# A nanobody against ferrous iron transport protein A

The starting design is a nanobody (VHH) that sits mainly on loops of its target, ferrous iron transport protein A, using all three CDRs and a little framework. The structures and binding outcomes described here all come from computational prediction, not from measurement.

Target sequence: MSNQKFRSTPGRAPAGQTPDGKPLTVRDCPLHVDATITGIRLDPQHRFRMLELGLRVGTTIRVTQRSNAGGRVVARGPERIALDGQTAASILLNLK

Starting design: EVQLVESGGGLVQAGGSLRLSCVASGITSSIWVLAWYRQPPGNERDWVATIVRTGTAYADSVKGRFTVSRDNAKNTLYLQMNSLEPEDTATYYCWDHFRKIWGQGTLVTVSS

Numbering is sequential along each chain, not by an antibody scheme. In CDR1, S30 hydrogen-bonds to the backbone of target G11, and V33 rests on target P30. Framework W47 lies against target H32. In CDR2, T50 and V52 cover the target's own V33, R53 lies beside target R12, and T54 meets target K96. CDR3 places H97 by target D28 and P30, and F98 on target T18, P19 and L24.

Each step makes one mutation in the reference, the best design so far, and only improvements are carried forward.

## CDR1 and CDR2

The first step changes W to D at position 32, where the tryptophan has no steady contact with the target. After this mutation, the binder is predicted to bind more loosely, so W32 stays. The variant cannot be placed with confidence, and the contacts do not explain the loss. The large ring may help shape CDR1.

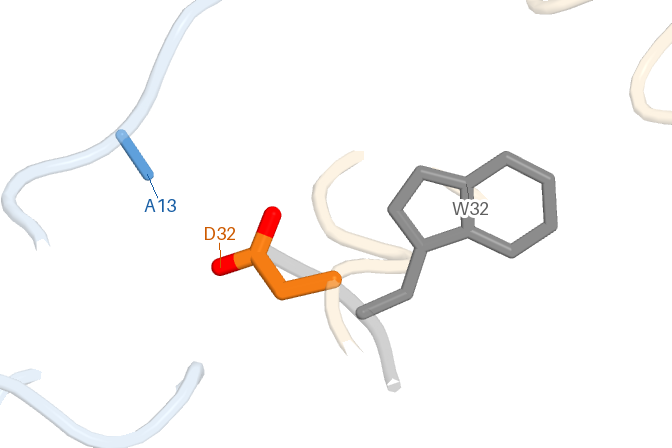
W to D at position 32, laid onto the earlier design's pose, with the old side chain gray, the new one orange and target A13 blue. Only one of the repeated predictions is pictured each time, with dashes for its possible hydrogen bonds; a bond that most other predictions lack is treated as absent in the text.

Next comes T to Y at position 54, where threonine touches target K96 and hydrogen-bonds to its backbone. For predicted binding, the mutation is inconsequential, and it is not kept. Tyrosine still leans on K96 but lacks the hydrogen bond, so packing by the ring may make up for it.

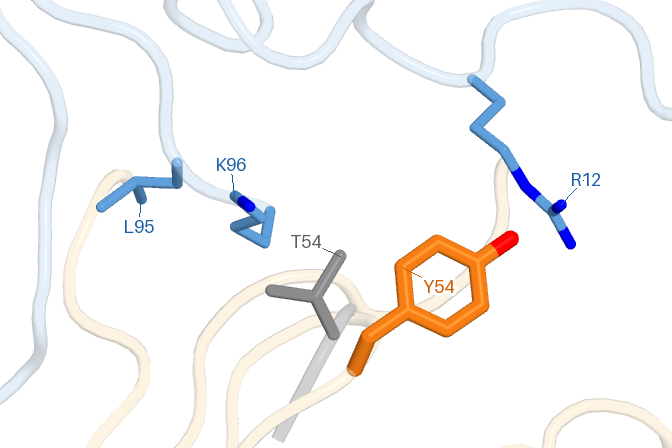
T to Y at position 54, with target R12, L95 and K96.

## CDR3 and the surface around target D28

H97 hydrogen-bonds to the backbone of target D28 and rests on P30, and this step changes it to Y. Of the two, the reference is the better predicted binder. The variant has no reliable pose, perhaps because the longer tyrosine cannot put a donor where histidine does.

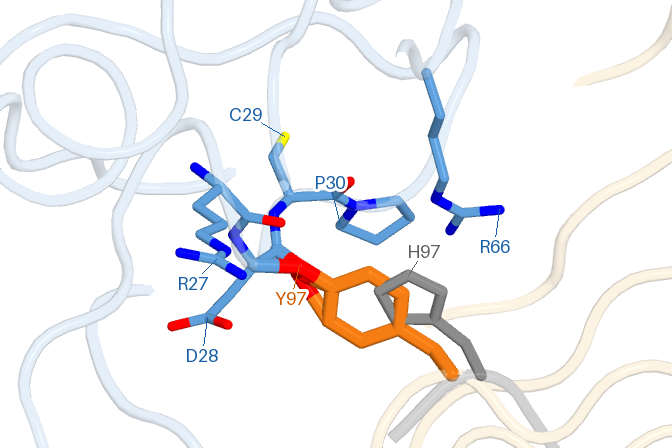
H to Y at position 97, with target R27, D28, C29, P30 and R66.

Next door, F to S at position 98 replaces the ring covering target T18, P19 and L24. After this mutation, the binder is expected to bind more loosely. No dependable pose emerges, and serine is probably too small to cover this largely nonpolar patch.

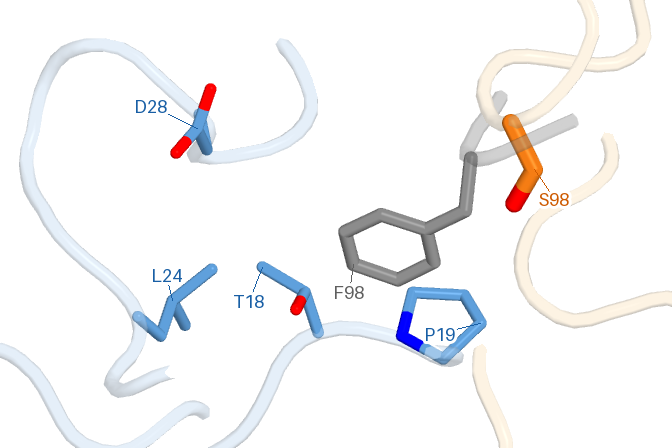
F to S at position 98, with target T18, P19, L24 and D28.

F to I at position 98 offers the same three target residues a branched aliphatic side chain. For predicted binding, this is harmful. The variant's placement is uncertain, but the result suggests that hydrophobicity alone cannot replace the flat ring.

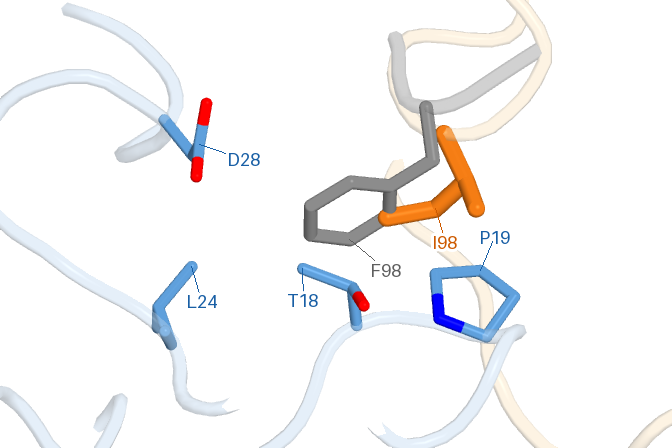
F to I at position 98, laid onto the earlier pose, with target T18, P19, L24 and D28.

H to L at position 97 replaces the imidazole that meets target D28 and P30. Of the two designs, the reference is by far the better predicted binder. The variant finds no convincing pose. Leucine's side chain cannot hydrogen-bond, so it would likely leave the D28 backbone without a partner.

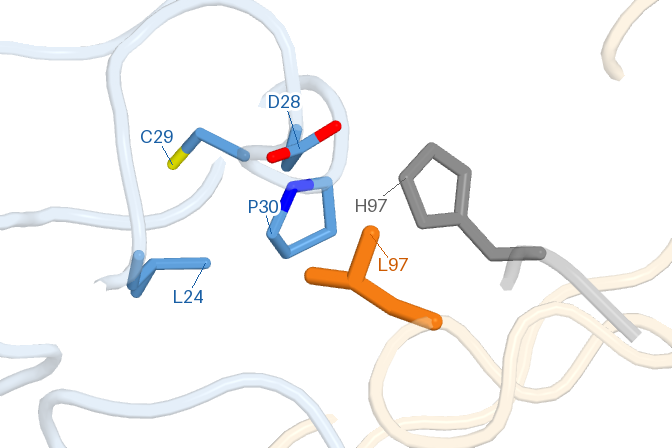
H to L at position 97, with target L24, D28, C29 and P30.

## The loops facing the target's N-terminal stretch

R53 packs against target R12, putting two positive charges close together. After R to I at position 53, the binder is predicted to bind far more loosely. There is no trustworthy pose to inspect. Arginine's reach or its polar tip presumably contributes more than the repulsion costs.

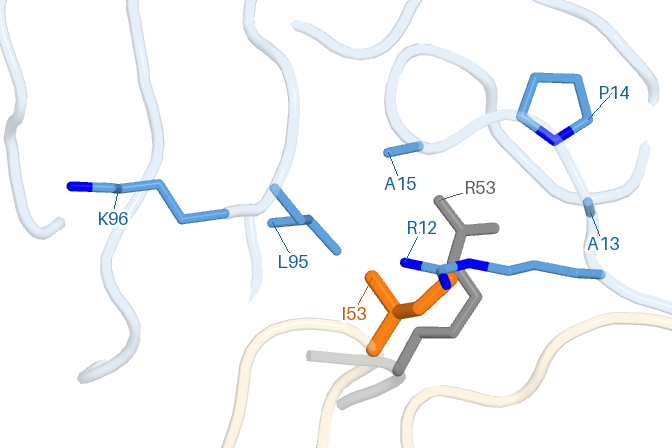
R to I at position 53, laid onto the earlier pose, with target R12 to A15, L95 and K96.

F to N at position 98 puts an amide in place of the ring on target T18, P19 and L24. For modelled binding, the mutation is harmful. The pose is again uncertain, and a short polar group seems a poor match for proline and leucine.

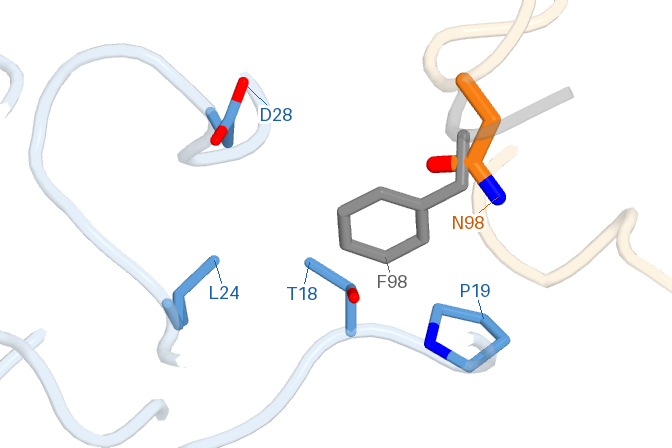
F to N at position 98, with target T18, P19, L24 and D28.

I to L at position 31 alters a CDR1 residue with no persistent target contact. Neither design is clearly the better predicted binder, so the starting design remains the reference. Leucine makes no lasting contact either, which probably explains the indifference.

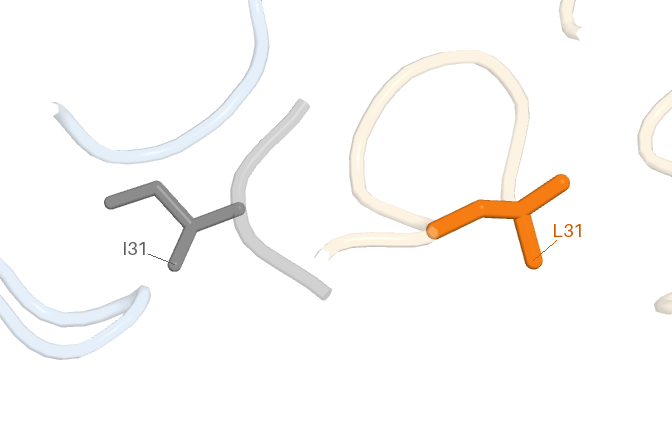
I to L at position 31, with the old binder laid onto the new pose and no target residue near enough to draw.

## CDR2 beside target K96 and H32

T to S at position 54 removes a methyl group from the residue that touches target K96 and bonds to its backbone. After this mutation, the binder is predicted to bind tighter, and the variant becomes the reference. Serine keeps a hydrogen bond to the K96 backbone, and the two main chains now bond directly as well. The smaller side chain probably lets them approach more closely. Elsewhere, binder K100 comes near the like charge of target R66.

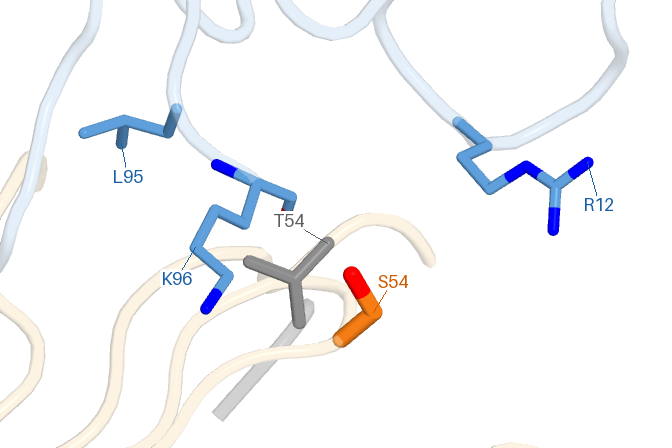
T to S at position 54, with target R12, L95 and K96.

A to T at position 57 enlarges a residue that only grazes target H32 and V33. For predicted binding, this makes little difference, and A57 stays. Threonine gains a hydrogen bond to the H32 backbone, which may only repay the cost of taking both groups out of water.

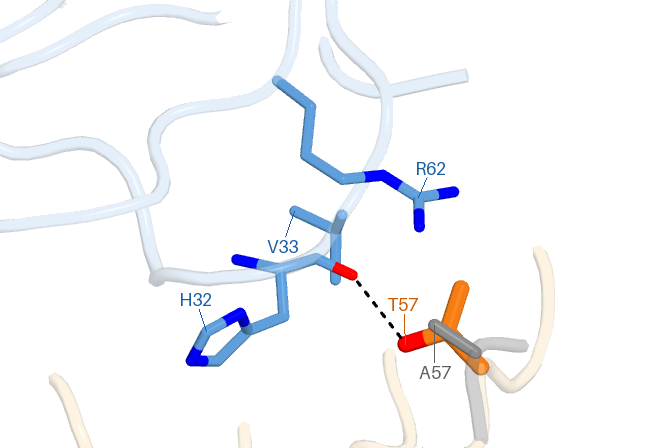
A to T at position 57, with target H32, V33 and R62.

## The CDR3 rings and the CDR2 turn

H to Y at position 97 is now tried with S54 in place, again replacing the residue that bonds to target D28 and rests on P30. Of the two, the reference is expected to bind far better. The variant has no well-defined pose, consistent with a site that needs histidine's size and hydrogen-bonding geometry.

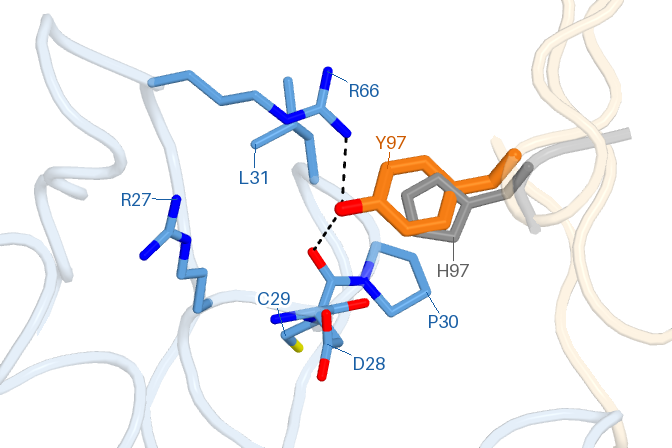
H to Y at position 97, with target R27 to L31 and R66.

S to A at position 54 removes the hydroxyl from a residue that bonds to the target K96 backbone through both side chain and main chain. After this mutation, the binder is predicted to bind as before, and S54 stays. Alanine keeps the main-chain bond, while binder R53 picks up contact with target A15. Small size therefore seems to matter more here than the hydroxyl.

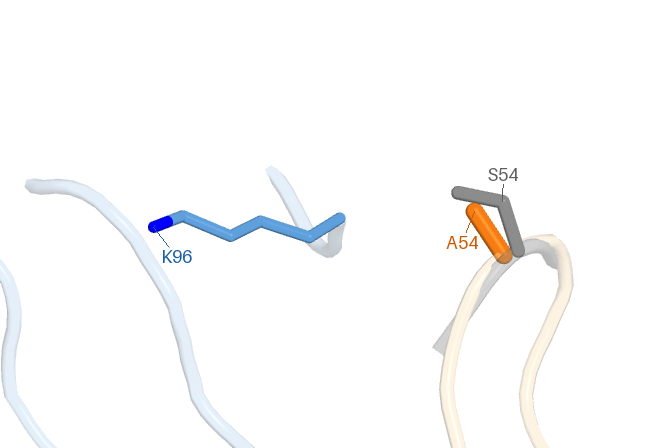
S to A at position 54, with target K96.

F to M at position 98 swaps the ring on target T18, P19 and L24 for a flexible nonpolar chain. For computed binding, this is very harmful. The variant cannot be positioned reliably. Since serine, isoleucine and asparagine also lose ground, the patch probably favors a broad, rigid aromatic face.

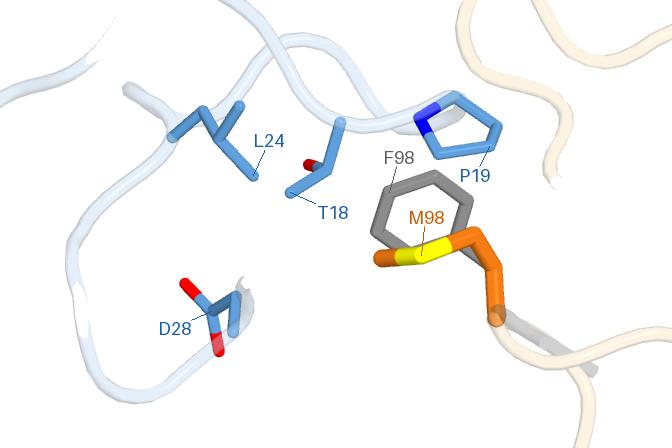
F to M at position 98, laid onto the earlier pose, with target T18, P19, L24 and D28.

G to Q at position 55 adds a side chain where glycine just brushes target K96. Of the two, the variant is by far the better predicted binder, and it becomes the reference. Glutamine hydrogen-bonds to the backbone of target D34 and lies against both D34 and K96. Binder W32 also gains contact with target T18, and R53 with target A15 and L95. By bridging two target segments, glutamine may seat the whole binder more firmly.

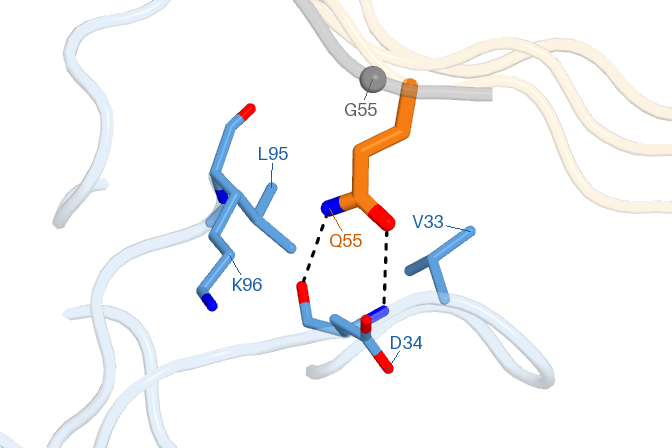
G to Q at position 55, with target V33, D34, L95 and K96.

## CDR1 against target P30 and P19

Binder V33 rests on target P30. After V to A at position 33, the binder is expected to bind tighter, and the mutation joins S54 and Q55 in the reference. Alanine still touches P30, so that contact alone does not explain the gain. Less bulk may let the neighboring loops settle closer.

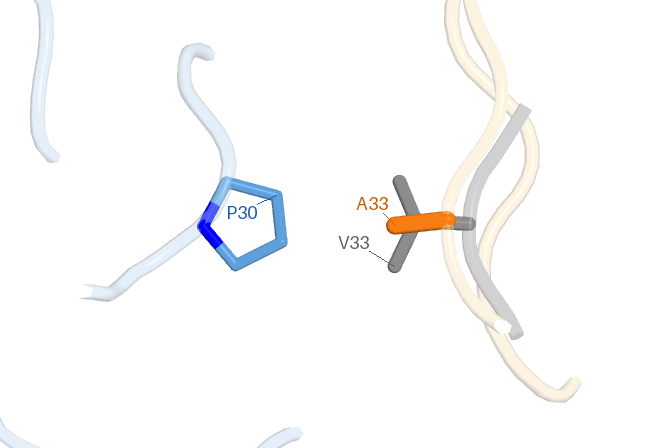
V to A at binder position 33, with target P30.

S to V at position 30 replaces a serine that, in this reference, lies against target P19. For predicted binding, the mutation is harmful, and S30 stays. Valine makes no steady target contact, possibly because its branched side chain shifts the loop away.

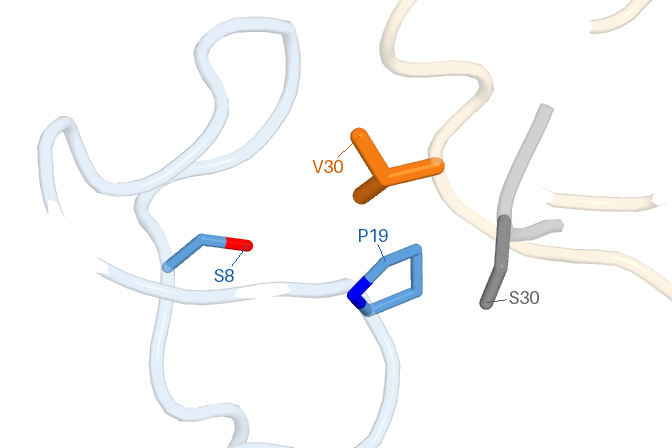
S to V at position 30, with target S8 and P19.

## The whole interface

The best design carries V to A at position 33, T to S at position 54 and G to Q at position 55. It is predicted to bind far better than the start, and its interface is modelled with confidence.

Final design: EVQLVESGGGLVQAGGSLRLSCVASGITSSIWALAWYRQPPGNERDWVATIVRSQTAYADSVKGRFTVSRDNAKNTLYLQMNSLEPEDTATYYCWDHFRKIWGQGTLVTVSS

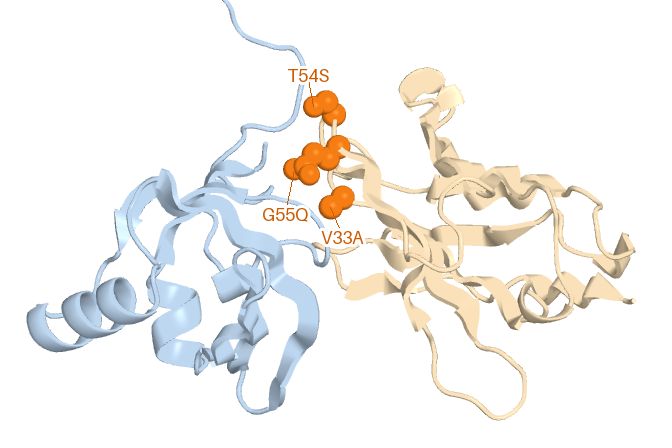
The final complex, with the target pale blue, the binder pale orange and the side chains that differ from the start as orange spheres.

In CDR3, the predictions favor histidine at 97 and phenylalanine at 98. In the final model, H97 bonds to the backbone of target D28 and C29, and F98 covers target T18, P19, L24, D28 and P30. Every replacement tried at either position weakens predicted binding.

In CDR2, they favor arginine at 53, which now bonds to the backbone of target A13, followed by a small residue, serine or alanine, at 54. Glutamine at 55 reaches the backbones of target D34 and K96. Much of the polar recognition is thus directed at the target's main chain. Binder W47, T50 and V52 cover target H32 and V33, though no step tests them.

In CDR1, they favor serine at 30, alanine at 33 and tryptophan at 32, whose ring ends up against target A13, P14 and Q17 to P19.

The predictions argue against trading W32 for aspartate or R53 for isoleucine, and against beta-branched side chains at positions 30, 33 and 54. They also caution against judging a residue by one feature: an added hydrogen bond need not help, and an arginine beside a like charge can still be worth keeping.